# Nanobody variants against a bacterial PTS EIIB protein

The target is a bacterial PTS EIIB type-2 domain-containing protein.

Target sequence: MKKVNILVACGSGVATSTVAADEVKALCKENDIHFSLSKCSMVELPTQSQNADIVLTTNNFKGDLDVPVMSIMGFVTGINEAKLKKTLLEKLQEIQNA

Starting nanobody, numbered sequentially along the chain: QVQLVESGGGLVQPGGSLRLSCAASGFKFSASAMIWVRQAPGKGPEWIAYIFLKKPEYRDDSTKGRFTISRDNAKNTLYLQMTSLKPEDTALYYCARERFIGSEPDYRGPGTQVTVSS

Here is the predicted structure of the unmutated complex.
């Protein structure tokens, strides 16, 4: 199985990115996803995304990248978190089995 | 600039087959999910099939056994194989790009007409 390289991109400080990253790690561990997780700022994102299999954002990023992008603001806000987890897990599994 | 251009439509008899193509350019095709949508005269758009990476998804059983979505990332091309065509499949078929997972498509092509008639 492929290791999934996850990049979490945040526009704000440490607390928002920590909450979001912790939720992603928990989801991966609970579901046996083989992964690595890194964090970056929005300034670093174009460069750092080149080594990622998926970018997860905690803001309203609308730029183009060469990898899949998904918003995980729901982990921070609590809005539609169950659906967010289900969708994210499905995409991580598809990446892992690619 | 992003372009999506469909081809392969035409007039076909009931029970026939067609293979639609969607040529993509101006973006990283393999990083995007892709959708086939159809719109019959006087009706709203109806998504038919979706593909992310290599995993297809179909709206319902009415087309699932007859239509197959696939992609060729080396050719930047999306396909829809249609078999056992029926008059109710007559519609404009277009492809669309889902740039951000879970969001509305941001680009679509002009479409290719499929007409199923004797």
């Amino acid at each position: 199985m492929k290791k999934v390289n996850i990049l979490v991109a945040c526009g704000s400080g440490v607390a928002t990115s920590t909450v979001a990253a912790d939720e992603v790690k928990a989801l991966c561990k609970e579901n046996d996803i083989h992964f690595s997780l890194s964090k970056c700022s929005m300034v670093e994102l174009p460069t750092q995304s080149q080594n990622a299999d998926i970018v997860l954002t905690t803001n309203n990023f609308k730029g183009d990248l060469d990898v899949p992008v998904m918003s995980i603001m729901g982990f921070v806000t609590g809005i539609n978190e169950a659906k967010l987890k289900k969708t994210l897990l499905e995409k991580l599994q598809e990446i892992q089995n690619a | 600039q992003v372009q999506l251009v469909e081809s392969g439509g035409g007039l076909v008899q009931p029970g026939g087959s067609l293979r639609l193509s969607c040529a993509a350019s101006g973006f990283k095709f393999s990083a995007s999910a892709m959708i086939w949508v159809r719109q019959a005269p006087g009706k709203g758009p109806e998504w038919i099939a979706y593909i992310f990476l290599k995993k297809p998804e179909y709206r319902d059983d009415s087309t699932k056994g007859r239509f197959t979505i696939s992609r060729d990332n080396a050719k930047n091309t999306l396909y829809l194989q249609m078999t056992s065509l029926k008059p109710e499949d007559t519609a404009l078929y277009y492809c669309a790009r889902e740039r951000f997972i879970g969001s509305e498509p941001d680009y679509r092509g002009p479409g290719t007409q499929v007409t199923v008639s004797s």

All structures and binding outcomes here come from computation rather than experiment.

## L53A + I101E

Q: The binder's L53, in CDR2, rests against target E94 and I95. Its I101, in CDR3, touches target V69, M70 and K91 and shares a backbone hydrogen bond with V69. After L53A + I101E, does it bind more or less avidly?

A: Less avidly, the prediction suggests, and no reliable bound arrangement emerges. Losing two sizeable hydrophobic side chains is a plausible cause, though their effects cannot be separated. The starting sequence remains the working design.

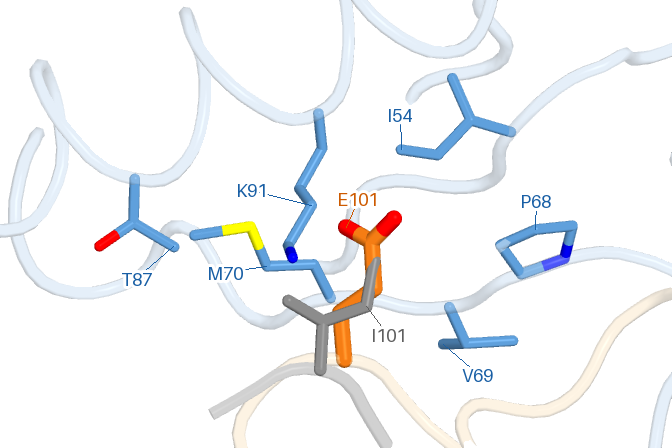
I101E is overlaid on the earlier pose near target V69, M70 and K91, with the old side chain gray, the new one orange and target residues blue. Throughout, dashed lines are the polar contacts of just the one model drawn; only those that persist from model to model count as bonds in the text.

## K28R + I101D

Q: The binder's K28, in CDR1, lies against target D66, while I101 meets target V69, M70 and K91. How does K28R + I101D compare with the working design?

A: It is predicted to underperform and is dropped. Its placement on the target is uncertain. Arginine preserves the charge at position 28, so suspicion falls mainly on aspartate, which is costly to shield from water.

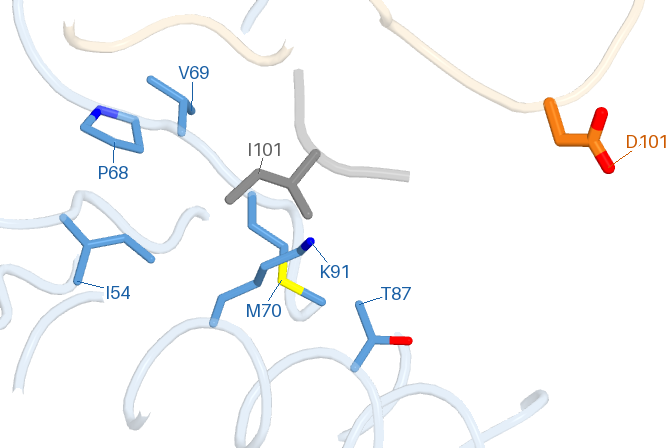
I101D is superimposed on the earlier pose beside target V69, M70 and K91.

## I101K

Q: I101K alone puts a positive charge where the binder's isoleucine touches target V69, M70 and K91. What is the consequence for target engagement?

A: Weaker engagement is predicted, with no dependable pose, so isoleucine stays. Lysine fares poorly just as the acidic variants do, which suggests that this site disfavors charge of either sign.

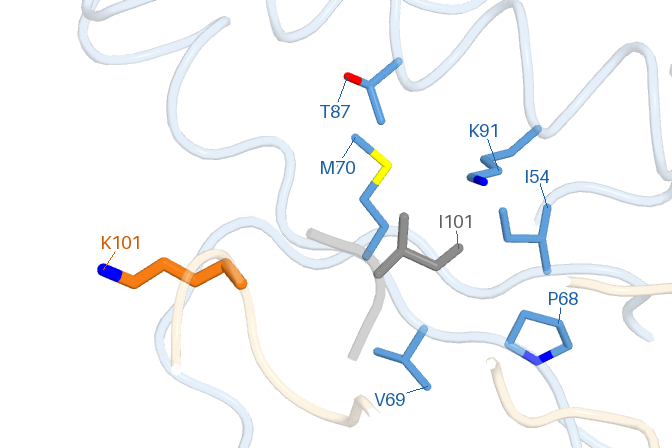
I101K is placed on the earlier pose among target V69, M70 and K91.

## L53E

Q: The binder's L53 leans on E94 and I95 in a target helix. How does L53E change affinity?

A: It lowers predicted affinity and is set aside. The complex is too uncertain to read contacts from, but glutamate would plausibly repel target E94 and make a poor partner for the nonpolar I95.

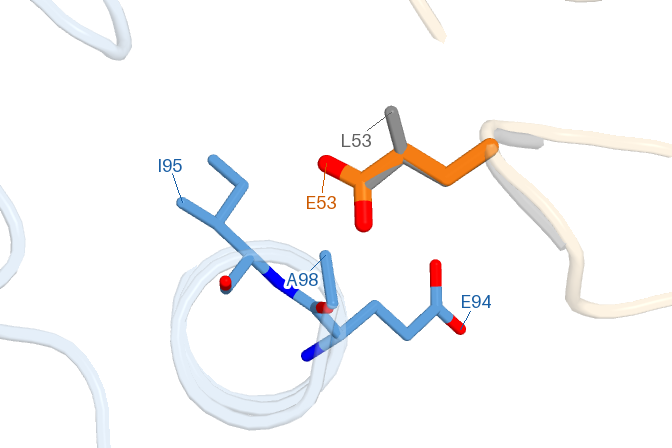
L53E is overlaid on the earlier pose next to target E94, I95 and A98.

## F52M

Q: The ring of the binder's F52, in CDR2, sits against target P68, K91 and E94. Is F52M favorable or unfavorable for binding?

A: Unfavorable, by prediction, and no clear binding mode appears. Methionine is hydrophobic too, but its flexible chain probably cannot replace a flat, rigid ring between the target's loop and helix. F52 stays.

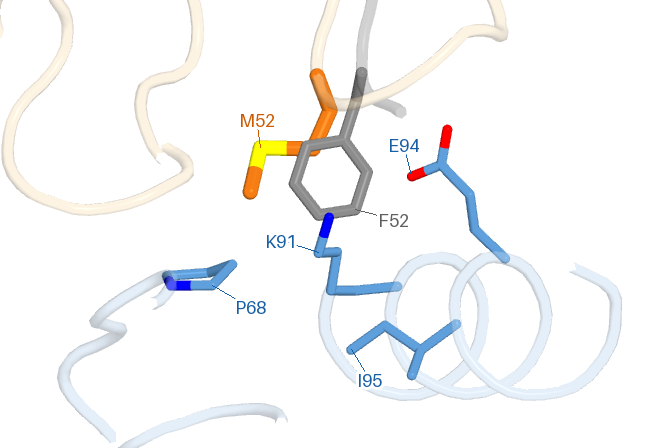
F52M is shown with target P68, K91, E94 and I95.

## F52Y

Q: F52Y adds a hydroxyl to the binder ring that touches target P68, K91 and E94. Keep or toss?

A: Toss; predicted binding worsens, and the binder cannot be placed with confidence. Being aromatic is apparently not enough here. The hydroxyl may lack either room or a hydrogen-bonding partner.

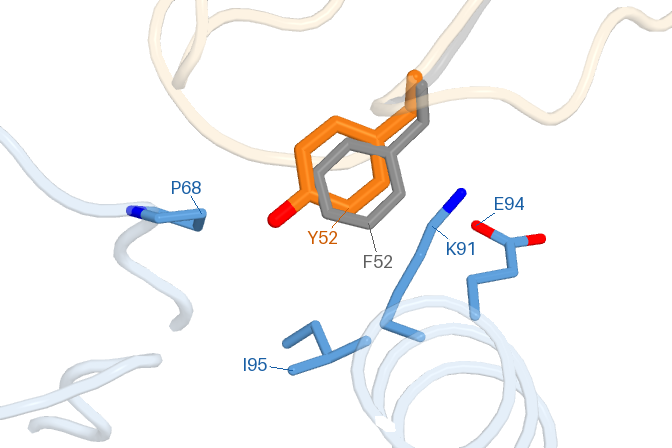
F52Y is mapped onto the earlier pose beside target P68, K91 and E94.

## F52I + L53T

Q: Between them, the binder's F52 and L53 cover target P68, K91, E94 and I95. After F52I + L53T, is binding more or less avid?

A: Less avid, according to the calculation, so neither mutation is kept. No trustworthy pose results. Two smaller side chains that branch close to the backbone may leave this patch poorly covered, although either could be responsible.

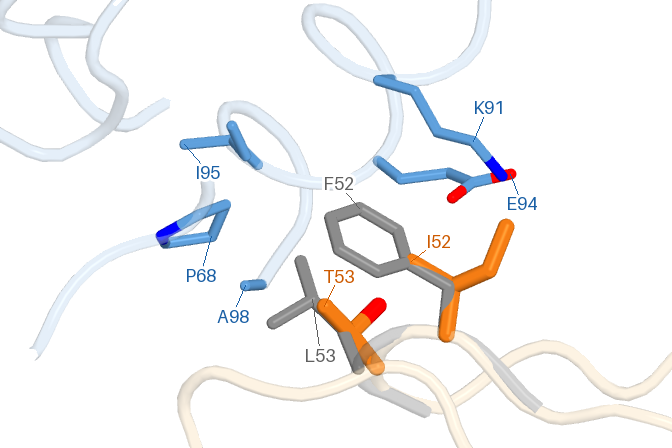
F52I + L53T is overlaid on the earlier pose with target P68, K91, E94 and I95.

## I101L

Q: I101L moves a branch point in the binder side chain that contacts target V69, M70 and K91. How does it measure up to the working design?

A: It is predicted to outperform it by a wide margin and becomes the working design. L101 retains the backbone hydrogen bond with target V69 and still presses against M70 and K91. The contacts alone do not explain so large a gain. Leucine branches farther from the backbone and may fit with less strain.

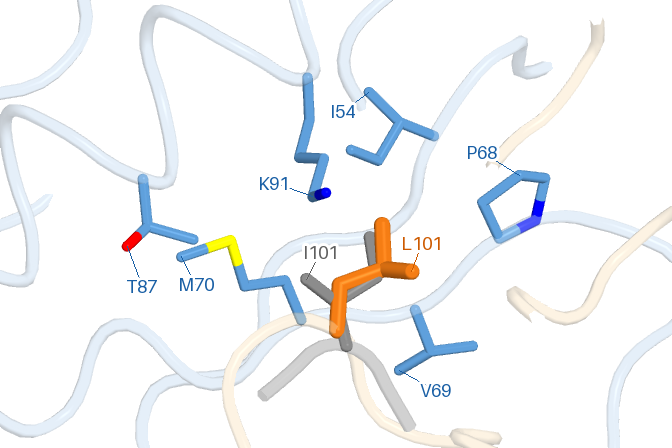
I101L appears among target P68, V69, M70 and K91.

## L101V

Q: The binder's L101 now pairs with the backbone of target V69 and touches M70 and K91. What does L101V do to engagement?

A: Much weaker engagement is predicted, without a settled pose. Valine is shorter and, like isoleucine, branches next to the backbone, so reach and shape seem to matter as well as hydrophobicity. L101 is retained.

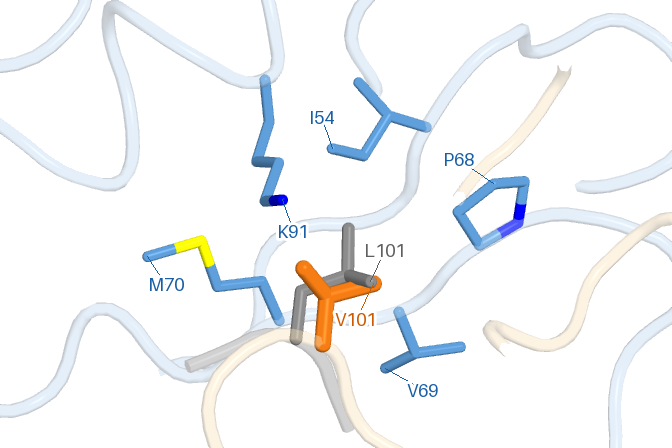
L101V is shown near target P68, V69, M70 and K91.

## A33E

Q: The binder's A33, in CDR1, has no consistent contact with the target. How does A33E change affinity?

A: Predicted affinity drops sharply, and alanine stays. There is no reliable complex to show why. A larger, charged side chain may disturb nearby binder residues that do touch the target.

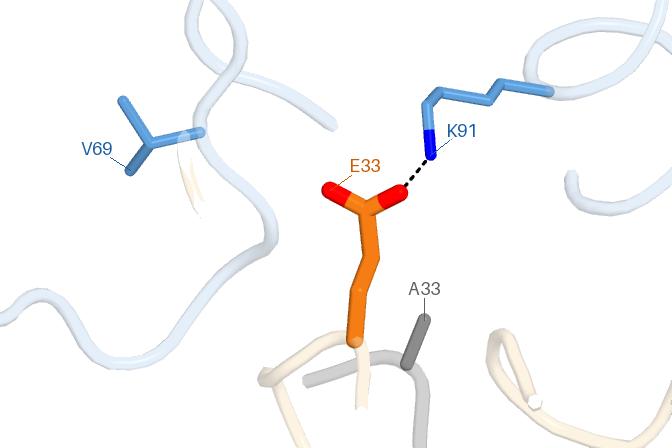
A33E is shown with target V69 and K91.

## K28T + R97Y

Q: In the working design, binder K28 touches target D66, and R97 in CDR3 forms a salt bridge with target D64. Is K28T + R97Y favorable or unfavorable?

A: Strongly unfavorable in the prediction, which leaves the pose unresolved, so both are discarded. Removing two positive charges that face an acidic loop is a likely cause, but the share of each is unknown.

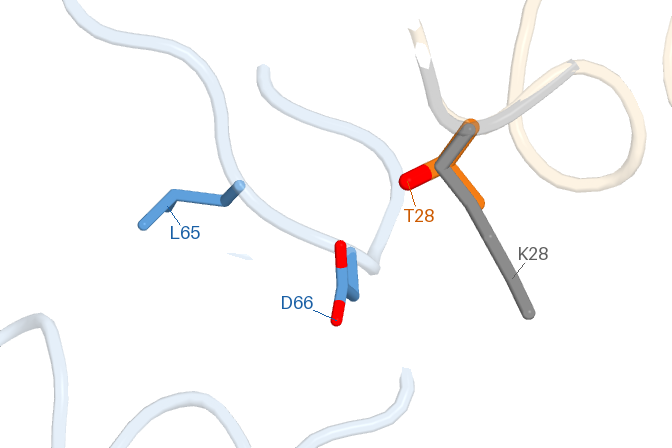
K28T is superimposed on the earlier pose beside target L65 and D66.

## S32H + F100Y

Q: The binder's S32, in CDR1, makes no lasting target contact, while F100 in CDR3 nestles against target F61, K62 and V69. Keep or toss S32H + F100Y?

A: Keep; predicted binding improves, and both join the working design. H32 only grazes target D64. Y100 lies against target T57, F61 and V69 and hydrogen-bonds to the F61 backbone. Elsewhere, binder A31 gains contact with target D66, the L53 backbone bonds to target E94, and R99 bonds to the target F61 backbone. Tyrosine plausibly suits a loop offering both nonpolar surface and backbone partners, though this variant cannot apportion the credit.

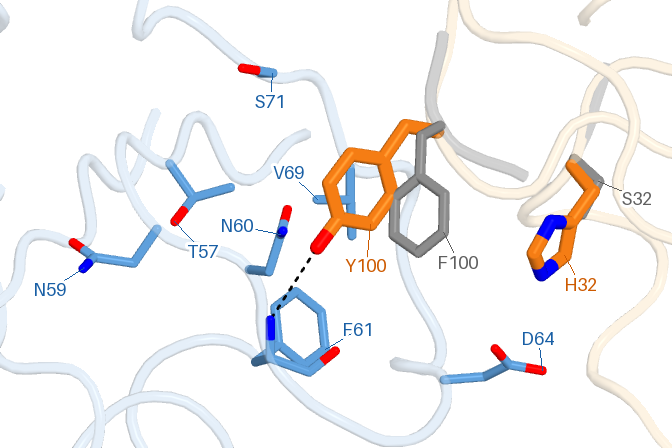
S32H + F100Y is shown with target T57, F61, D64 and V69.

## F52D

Q: The binder's F52 now touches target P68, K91, E94 and I95. After F52D, does the nanobody bind more or less avidly?

A: Far less avidly, the prediction indicates, and no convincing complex forms. Aspartate gives up the ring's broad surface and brings negative charge near target E94, probably outweighing any attraction to K91. F52 stays.

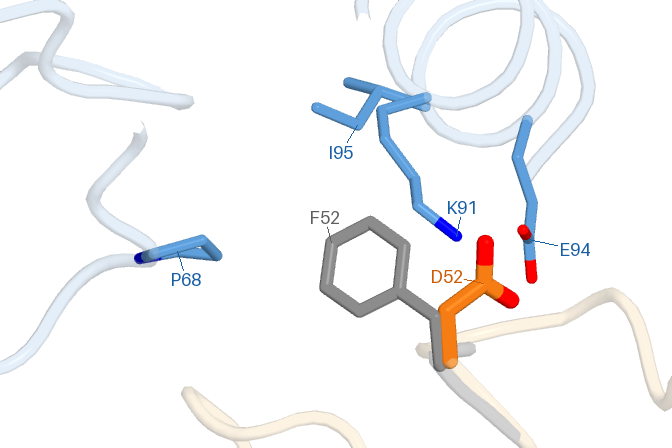
F52D is placed on the earlier pose among target P68, K91, E94 and I95.

## H32N

Q: The binder's H32 just brushes target D64. How does H32N compare with the working design?

A: It is predicted to roughly match it, so H32 remains. N32 has no regular target contact, while binder Y100 loses touch with target T57 and L101 with target P68. Histidine therefore seems dispensable, which hints that F100Y matters more in the earlier pair.

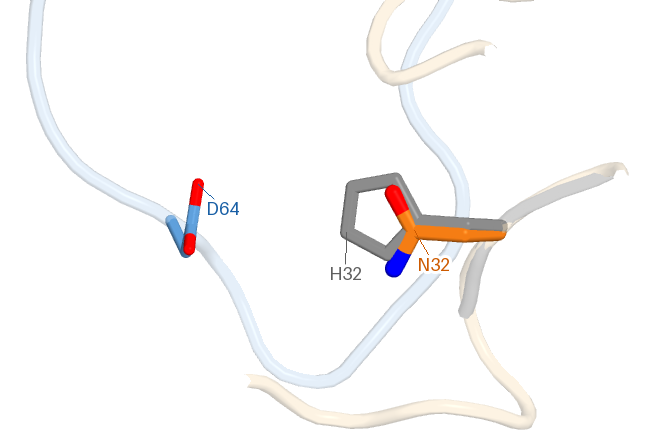
H32N is shown beside target D64.

## K28S + A33E

Q: The binder's K28 rests on target D66, and A33 has no stable partner across the interface. What follows for engagement from K28S + A33E?

A: Weaker engagement is predicted, and neither is carried forward. S28 still touches target D66, and E33 forms a salt bridge with target K91, but binder Y50 loses its hydrogen bond to that lysine. Glutamate may upset the arrangement around K91, consistent with its poor showing alone. A new salt bridge need not bring a net gain.

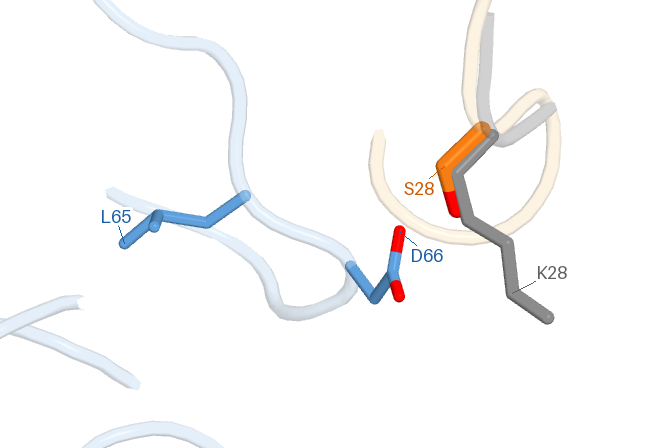
K28S appears next to target L65 and D66.

## R99Q

Q: The binder's R99, in CDR3, forms a salt bridge with target D64 and hydrogen-bonds to the backbone of target F61 and G63. How does R99Q change affinity?

A: Predicted affinity is about unchanged, and R99 stays. Q99 makes no persistent contact, binder A31 picks up target P68, and Y100 slips off target T57. Arginine's polar interactions may do little more than repay the cost of displacing water.

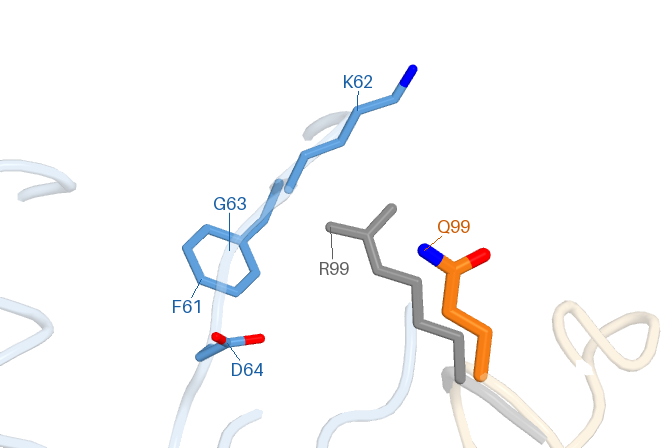
R99Q is shown along target F61, K62, G63 and D64.

## L53T + L101F

Q: The binder's L53 touches target E94 and I95, and its L101 touches target P68, M70 and K91. Their backbones bond to E94 and V69, respectively. Is L53T + L101F favorable or unfavorable?

A: Highly unfavorable, as modelled, so both leucines stay. Those backbone bonds survive. T53 adds a hydrogen bond to target E94 but gives up leucine's packing, and F101 also reaches target I54. Meanwhile binder A31, F52 and K54 lose contacts with target D66, K91 and E94, respectively. The bulkier ring may shift the binder, threonine may leave the helix uncovered, or both.

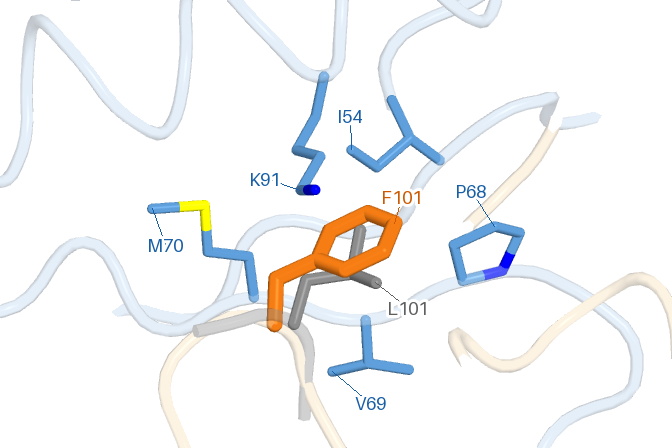
L101F is shown among target I54, P68, V69, M70 and K91.

## Y100L

Q: The binder's Y100 contacts target T57, F61 and V69 and hydrogen-bonds to the F61 backbone. Keep or toss Y100L?

A: Toss; predicted binding worsens greatly. L100 touches only target V69. Although binder R99 gains contact with target K62, the backbones of binder L53, K54 and K55 all lose their bonds to target E94. The aromatic side chain may help orient the whole nanobody, including CDR2.

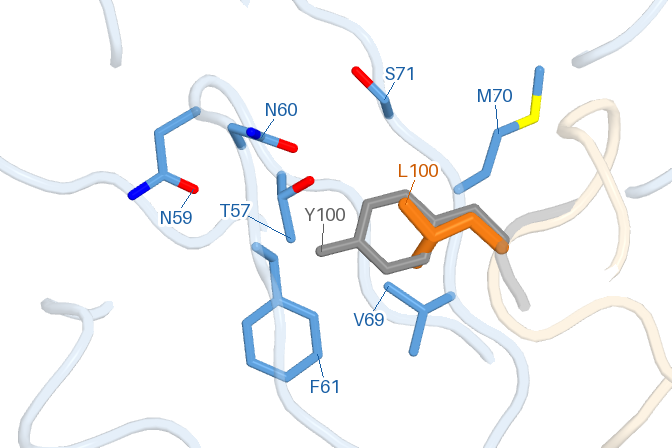
Y100L appears with target T57, F61 and V69.

## K55H

Q: The binder's K55, in CDR2, lies against target E94 and hydrogen-bonds to it through its own backbone. After K55H, is binding more or less avid?

A: More avid, the prediction suggests, and H55 joins the working design. It keeps the same contacts with E94. Binder R99 shifts its hydrogen bonding from the backbone of target F61 and G63 to that of K62, while Y100 leaves target T57 and gains packing and a hydrogen bond at K62. The local contacts do not explain the improvement, which may reflect a small change in seating.

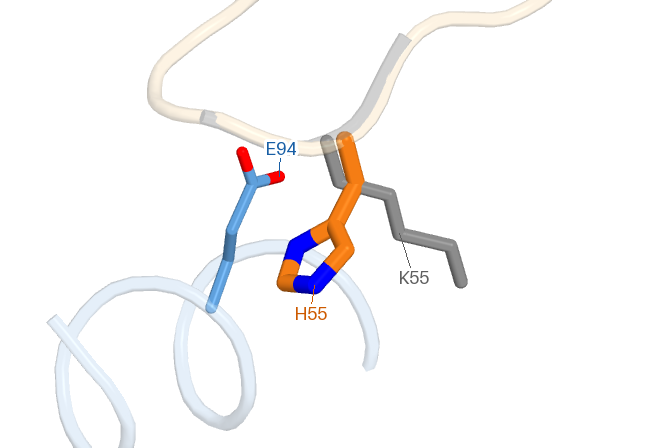
K55H is shown beside target E94.

## The resulting design

The best design carries S32H + K55H + F100Y + I101L and is predicted to bind far better than the start, with a confidently modelled interface.

Final sequence: QVQLVESGGGLVQPGGSLRLSCAASGFKFSAHAMIWVRQAPGKGPEWIAYIFLKHPEYRDDSTKGRFTISRDNAKNTLYLQMTSLKPEDTALYYCARERYLGSEPDYRGPGTQVTVSS

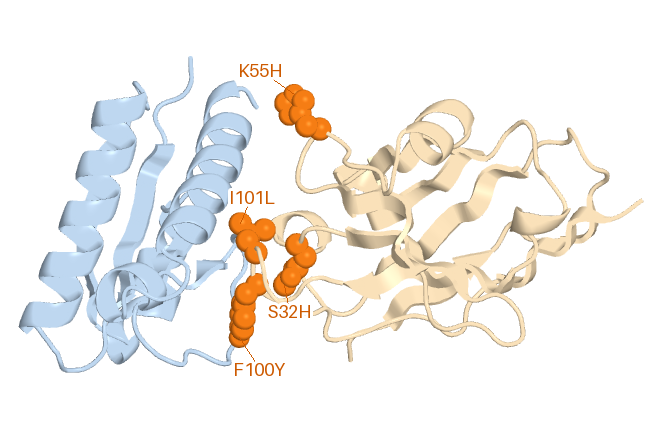
The whole final complex shows the target in pale blue and the binder in pale orange, with side chains that differ from the start as orange spheres.

## What this target wants from a binder

The predictions favor closely fitted, mostly nonpolar side chains against the target's F61 to M70 stretch and the helix bearing K91, E94 and I95. In CDR3, they favor leucine at binder position 101, with its backbone paired to target V69. Position 100 appears to need an aromatic ring, and the best design uses tyrosine, which also hydrogen-bonds to the target loop's backbone.

In CDR2, they favor phenylalanine at 52, leucine at 53 and histidine at 55, with the binder backbone from 53 to 55 bonding to target E94. They also lean toward keeping the binder's small A33, the bond from Y50 to target K91, and the positive K28 and R97, although those two are only changed alongside other mutations. Binder positions 32 and 99 accept a neutral amide with little predicted effect.

The predictions argue against charge or branching next to the backbone at binder position 101, against even conservative replacements of F52, against acidic residues at 33, 52 or 53, and against losing the ring at 100.